# A nanobody against a Sphingomonas DUF1036 protein

The target was a DUF1036 domain-containing protein from Sphingomonas, possibly just one domain of it.

Target sequence: MRRVLTLAALSALGACNNSQPQQSQQPAIKVRSEEQKQLHQLDAFNLAIGLKHAIYDAGYTCKRITDAGFVGTWKNNEMWMAHCVYEKAPAVDWAIFAGPDGSAQVRNCKDITPESGLPACKIAQRPKGSFTDFK

Starting nanobody: QVQLVESGGGLVQAGDSLRLSCAASGLMSRLPYVGWFRQAPGREREFVASIRSNGKKNYGTDSVKGRFAISRDNAKNTMYLQMNSLKPEDTAVYYCAATKSDSAFAVYDYWGQGTQVTVSS

A model of the two together, with the target as the first chain:
């Protein structure tokens, strides 16, 4: 039946290519990358430097980090939090998502709602040492 | 790798100016972040200023931003910190630092030995 070649091709195209989310969702790295691992090895002083750079690269400011640490994982990203104090503005808690490639996405913790599915902005692990303290 | 050498420190009076220099052993233009830190006696090392390869600057506090100016001269492989209206509170060892990483989480990989700045009242 010529109907099988014609109709099957149309149905097969629709069924086979109805959505290719798997190619757009290539398997994420399930193992912590070297870039992500580096952050876990930093003391408080150096972690604050790295997180501050990420905040600035995202277009925000952070004058002094007085508290920071690892929050948890979300997909193949690792979530960090930094408490930033400013001389003339209220303090801000920043959520910093470290990708396995060394990329960063930054959000204000006040914008992370329970509905987001993201981890709450609560530090689970702090680095060794003290953060820089300057008045 | 990259070696950093500070110069220009010294003993000055309150209200004076100093310019610190940081010479790099490689091409300054290939360093995504270069910056100054300081450590006062009995205090932890603190961030003073940084400058990106694209010229964007950051300062640690508003009092530093109003008095200090960071710059880089890629042709001379040198970074500068112009310090004006110096106060006794600015007394510290000043360190230059640089990173070769363009990761968003770049930490400073290279540090100079430091130069002493002493501001007497």
């Amino acid at each position: 039946m010529r109907r099988v070649l014609t109709l099957a091709a149309l149905s097969a195209l629709g069924a086979c290519n109805n959505s290719q989310p798997q190619q757009s969702q290539q398997p994420a790295i399930k193992v912590r990358s070297e870039e992500q691992k580096q952050l876990h090895q930093l003391d408080a002083f150096n972690l604050a430097i790295g997180l501050k750079h990420a905040i600035y690269d995202a277009g925000y400011t952070c004058k002094r980090i007085t508290d920071a640490g690892f929050v948890g994982t979300w997909k193949n990203n690792e979530m960090w939090m930094a408490h930033c104090v400013y001389e003339k503005a209220p303090a801000v808690d920043w959520a910093i998502f470290a990708g396995p490639d060394g990329s960063a996405q930054v959000r204000n913790c006040k914008d992370i709602t329970p509905e987001s599915g993201l981890p709450a902005c609560k530090i689970a692990q702090r680095p060794k040492g003290s953060f820089t303290d300057f008045k | 790798q990259v070696q950093l050498v500070e110069s220009g420190g010294g003993l000055v009076q309150a209200g004076d100016s100093l310019r610190l220099s940081c010479a790099a052993s490689g091409l300054m233009s290939r360093l995504p972040y270069v910056g100054w830190f300081r450590q006062a006696p009995g205090r932890e090392r603190e961030f003073v200023a940084s400058i990106r390869s694209n010229g964007k600057k950051n300062y640690g506090t508003d009092s530093v931003k109003g008095r200090f100016a960071i710059s880089r001269d890629n042709a001379k492989n040198t970074m500068y910190l112009q310090m004006n209206s110096l106060k006794p509170e600015d007394t510290a060892v000043y360190y230059c630092a640089a990173t070769k990483s363009d990761s968003a989480f770049a930490v400073y990989d290279y540090w100079g030995q430091g130069t002493q700045v002493t501001v007497s009242s």

The site combined a helical stretch of the target, around Phe45 to Asp57, with strand residues including Ala98 and Gly102. The 121-residue binder met it with its three CDR loops and part of its framework. Numbering is sequential along each chain, not by an antibody scheme. All structures, and all verdicts on whether a mutation helped binding, came from computation rather than measurement.

## Mutant 1

With threonine in place of Tyr33 (CDR1) and arginine in place of Ser103 (CDR3), the binder ranked worse than the start. Tyr33 had rested on target His53 and hydrogen-bonded to Asp57; the shorter threonine held neither. Arg103 traded a bond to the target's Gly102 backbone for contacts with Glu35 and Gln38, and the pose shifted.

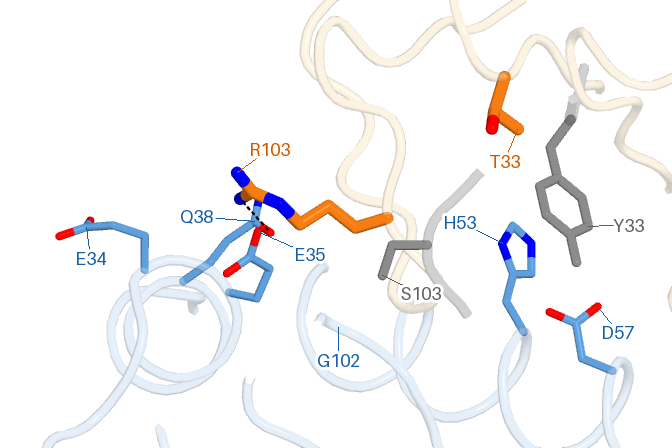
Thr33 and Arg103 with target Glu35, Gln38, His53 and Asp57 (old side chains gray, new ones orange, target blue). Each close-up shows one of several predicted models, with close polar atoms joined by dashes; the text goes by what most predictions agree on, which may be fewer bonds.

## Mutant 2

Threonine in place of Tyr33, glutamate in place of Phe105 and tyrosine in place of Ala106 scored far below the start. No reliable pose emerged. In CDR3, Phe105 had filled a hydrophobic pocket lined by target Leu39, Leu51, Ala54, Ile96 and Ala98, where burying a charge was probably costly.

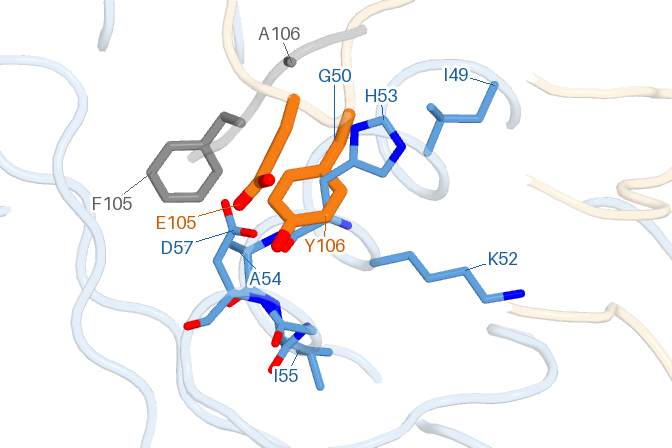
Glu105 and Tyr106 laid onto the earlier pose, with target Ile49, His53 and Ala54.

## Mutant 3

Phenylalanine in place of Tyr33, aspartate in place of Asn58 (CDR2) and leucine in place of Phe105 gave a poorer predicted binder. Its placement was uncertain. Asn58 had hydrogen-bonded to target Tyr56, and leucine offered the pocket less bulk, but no single cause could be identified.

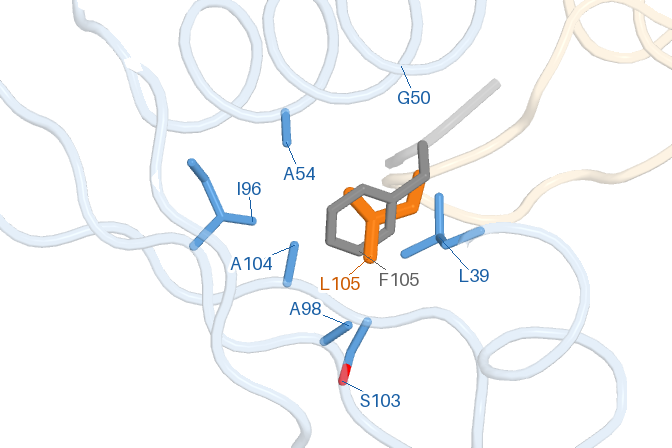
Leucine in place of Phe105, with target Leu39, Ile96 and Ala98.

## Mutant 4

Leucine in place of Tyr33 and threonine in place of Tyr108 (CDR3) were together predicted to be harmless. Leu33 still leaned on target His53, without the bond to Asp57, while Thr108 only grazed Ile49, against which the tyrosine had packed. New framework contacts in a shifted pose may have compensated.

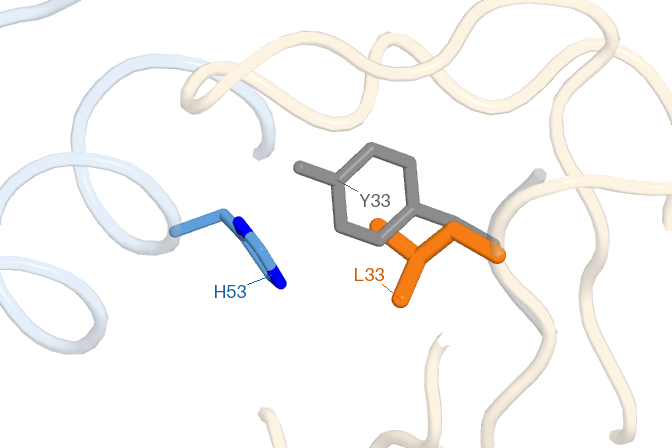
Leucine in place of Tyr33 beside target His53, with the old binder laid onto the new pose.

## Mutant 5

The ranking hardly moved with threonine in place of Ser103 and leucine in place of Ala106. Thr103 packed against target Glu35 and Gly102, and Leu106 against His53, which alanine had only brushed. The pose shifted and binder Arg52 lost its salt bridge to target Asp57, perhaps cancelling the gains.

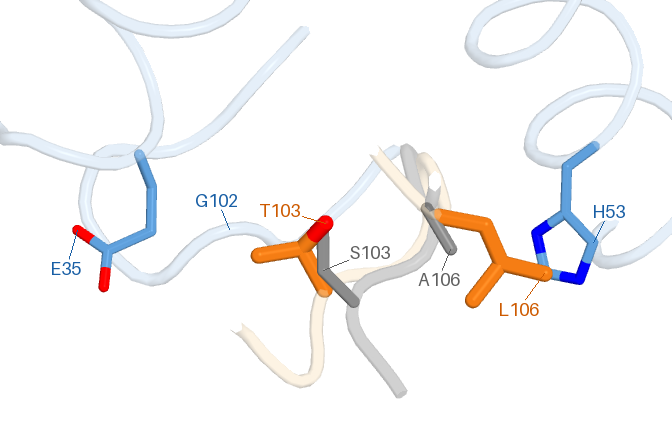
Thr103 and Leu106 with target Glu35, His53 and Gly102.

## Mutant 6

Leucine in place of Ala104 and lysine in place of Phe105 ranked far worse, leaving the start as the working design. No dependable pose was found. Binder Ala104 had lain close enough for backbone hydrogen bonds to target Ala54 and Gly102, so leucine may have crowded it, while lysine brought charge to the nonpolar pocket.

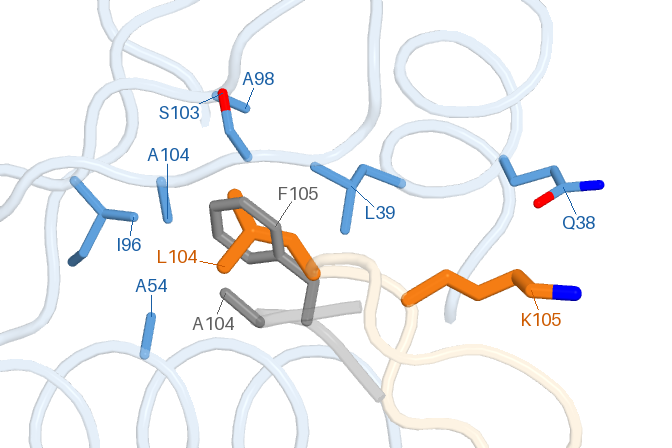
Leu104 and Lys105 with target Leu39, Ala54 and Ile96.

## Mutant 7

Serine in place of Ala106 and isoleucine in place of Val107 scored far above the start, and this mutant became the working design. Ser106 hydrogen-bonded to target His53 through both backbone and side chain. Valine had packed only against target Leu42; isoleucine, one carbon larger, also reached Asn46 and Ile49. These gains apparently outweighed CDR3's lost contacts with target Gly102, though their shares could not be separated.

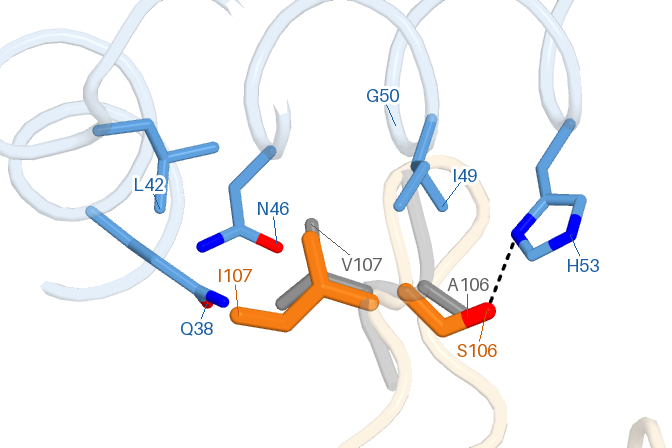
Ser106 and Ile107 with target Leu42, Asn46, Ile49 and His53.

## Mutant 8

Leucine in place of Phe105 with alanine in place of Ser106 was predicted to be very harmful. The complex could not be modelled with confidence. Losing both the pocket's aromatic ring and the hydroxyl that bonded to target His53 probably left CDR3 poorly anchored.

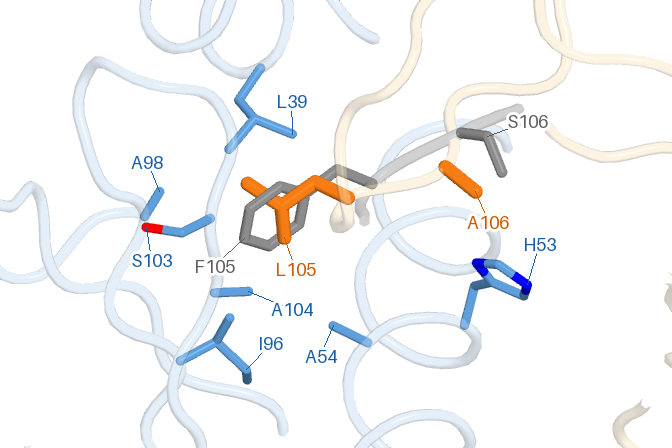
Leu105 and Ala106 with target Leu39, His53 and Ile96.

## Mutant 9

Serine in place of Arg30 (CDR1), leucine in place of Tyr33 and alanine in place of Ser106 scored below the working design. Neither residue at position 30 touched the target consistently. Leu33 and Ala106 packed against target His53, but the hydrogen bonds from those positions vanished. In the shifted pose, Ile107 also left target Asn46 and Ile49.

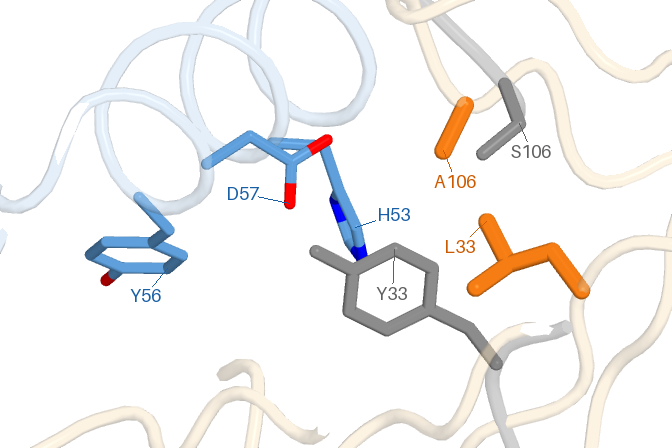
Leu33 and Ala106 with target His53, Tyr56 and Asp57.

## Mutant 10

In CDR2, methionine in place of Lys56 and tryptophan in place of Asn58 made a better predicted binder, and both were carried forward. Lys56 had skimmed target Tyr56 and Gly59; methionine made no lasting contact. Trp58 lay against target Tyr56, as asparagine had. Its broad ring may have covered more surface, but the contacts did not clearly explain the gain.

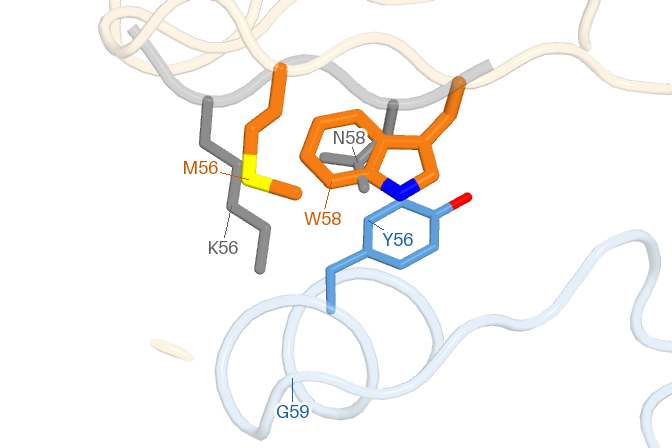
Met56 and Trp58 with target Tyr56 and Gly59.

## Mutant 11

The binder ranked far worse with glutamate in place of Ala104 and asparagine in place of Tyr108. Glu104 swapped a backbone bond with target Ala54 for one with Gly102, and put its negative charge near Asp57, a likely repulsion. Asn108 kept the tyrosine's contact with target Ile49 but not with His53.

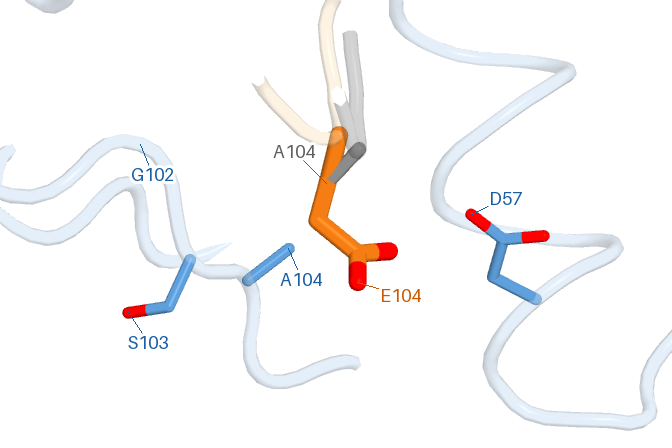
Glutamate in place of Ala104, with target Asp57, Gly102 and Ser103.

## Mutant 12

Isoleucine in place of Tyr33 and isoleucine in place of Met56 scored level with the working design, which was kept. Ile33 preserved the packing against target His53 without bonding to Asp57, suggesting that this bond was dispensable. Position 56 still had no regular partner.

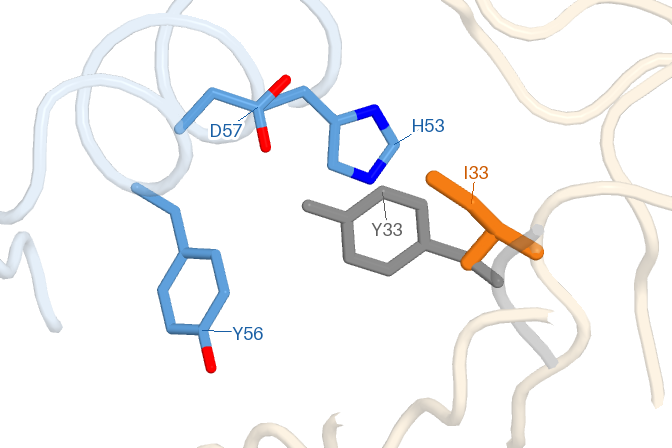
Isoleucine in place of Tyr33, with target His53 and Asp57.

## Mutant 13

Leucine in place of Tyr33 and tryptophan in place of Tyr59 (CDR2) gave a much poorer predicted binder. Leu33 again met target His53 but not Asp57. Trp59 lost the tyrosine's backbone bond to target Lys63, and binder Asp62 stopped packing against target Glu87. Since mutant 4 had tolerated Leu33, the bulky tryptophan was the likelier cause, though it was not tested alone.

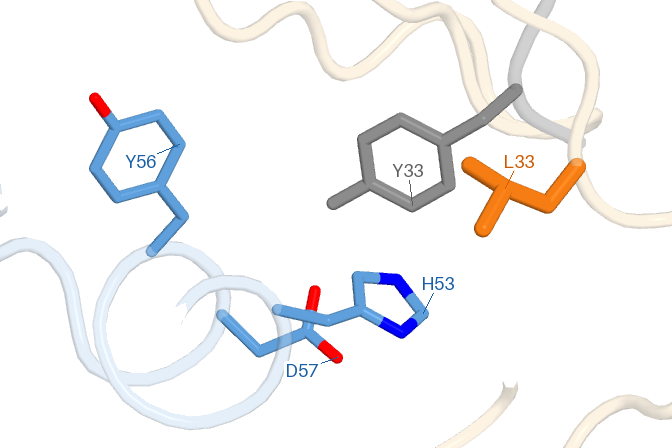
Leucine in place of Tyr33, with target His53, Tyr56 and Asp57.

## Mutant 14

Aspartate in place of Phe105 and glycine in place of Ser106 scored far below the working design. No trustworthy pose resulted. A short, charged side chain presumably suited the hydrophobic pocket badly, while glycine removed the hydroxyl for target His53 and may have loosened the loop.

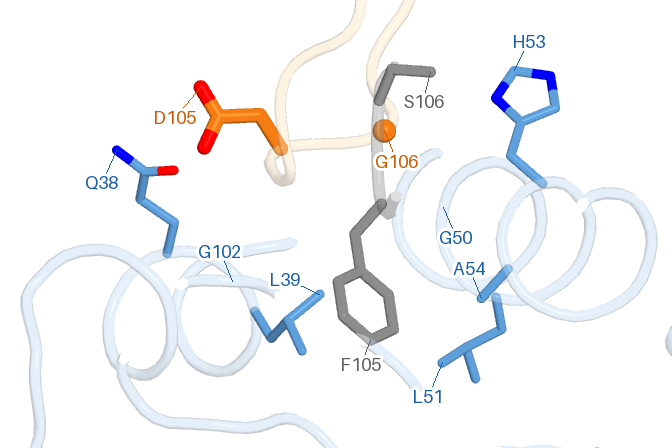
Asp105 and Gly106 laid onto the earlier pose, with target Leu39, Leu51 and His53.

## Mutant 15

Leucine in place of Tyr33 and leucine in place of Phe105 were jointly predicted to be very harmful. Leu105 still touched target Leu39, Ala98 and Ala104, but no longer Gly50, Leu51, Ala54 or Ile96, suggesting an underfilled pocket. The pose shifted, Leu33 hardly reached target His53, and binder residues 104 and 106 lost their backbone bonds to the helix.

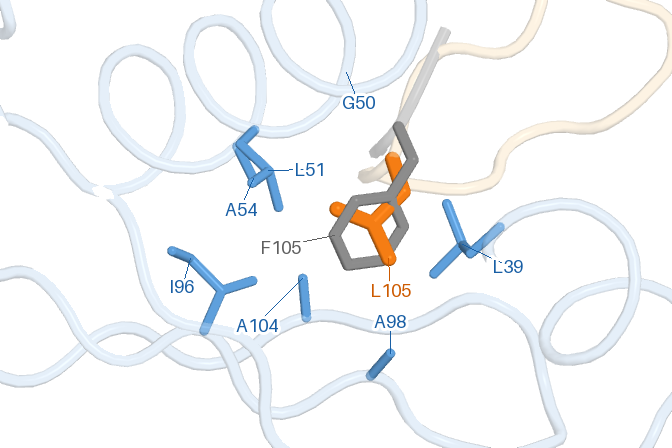
Leucine in place of Phe105, with target Leu39, Leu51, Ala54 and Ile96.

## Mutant 16

Asparagine in place of Trp58 and alanine in place of Ser106, both starting residues, ranked worse. Asn58 still packed against target Tyr56, and Ala106 kept the backbone bond to His53. The missing side-chain bond to His53, the smaller residue at 58, or both could have accounted for the drop.

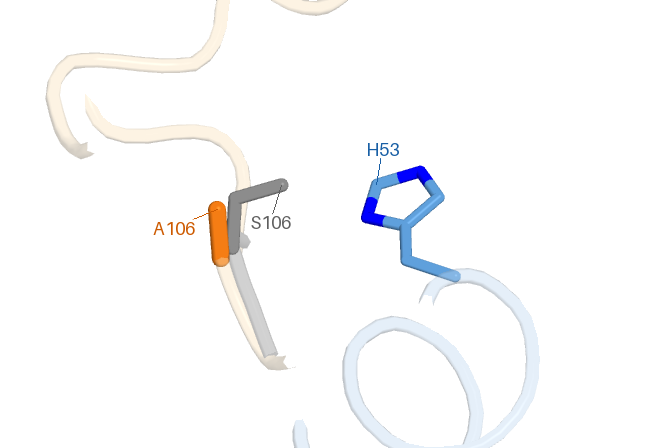
Alanine in place of Ser106, with target His53.

## Mutant 17

Isoleucine in place of Tyr33, aspartate in place of Trp58 and tyrosine in place of Phe105 scored above the working design and replaced it. Ile33 kept the packing against target His53. Asp58 stayed against target Tyr56 and added a salt bridge to Lys52.

Tyr105 retained target Leu39 and Ala98, left Leu51, Ala54 and Ile96, reached Glu35, and hydrogen-bonded to the Gly99 backbone. Binder Arg52 and Met56 gained contact with target Tyr56, although Ser106 lost its side-chain bond to His53. The new polar pairings plausibly helped, but no mutation could be credited alone.

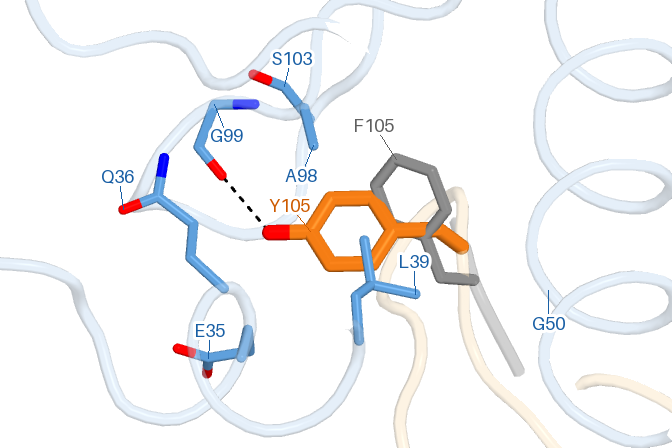
Tyrosine in place of Phe105, with target Glu35, Leu39, Ala98 and Gly99.

## The final design

Mutant 17 was the best overall and ranked far better than the start, with a confidently predicted interface. It carried Ile33, Met56, Asp58, Tyr105, Ser106 and Ile107.

Final sequence: QVQLVESGGGLVQAGDSLRLSCAASGLMSRLPIVGWFRQAPGREREFVASIRSNGMKDYGTDSVKGRFAISRDNAKNTMYLQMNSLKPEDTAVYYCAATKSDSAYSIYDYWGQGTQVTVSS

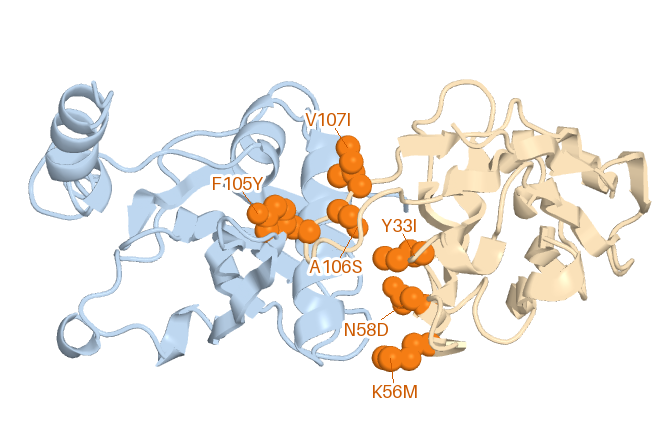
The final complex, target pale blue and binder pale orange, with side chains that differ from the start as orange spheres.

## What the predictions favored

CDR3 carried much of the interface. The predictions favored an aromatic residue at binder position 105, beside target Leu39 and Ala98. They also favored alanine at 104, where the backbones met, serine at 106 facing target His53, and isoleucine at 107 across target Leu42 and Ile49.

Elsewhere, binder position 33 suited tyrosine or isoleucine against target His53. Position 58 accepted tryptophan against target Tyr56, or aspartate that also paired with Lys52. Binder Arg52, bridging to target Asp57, and framework Phe37, Arg45 and Trp111, around target Phe45, contributed contacts but were never varied.

The substitutions to avoid were leucine or a charge at 105, bulk or negative charge at 104 and, more tentatively, threonine at 33, tryptophan at 59 and loss of the serine at 106. Every mutant combined mutations, so these preferences remained inferences.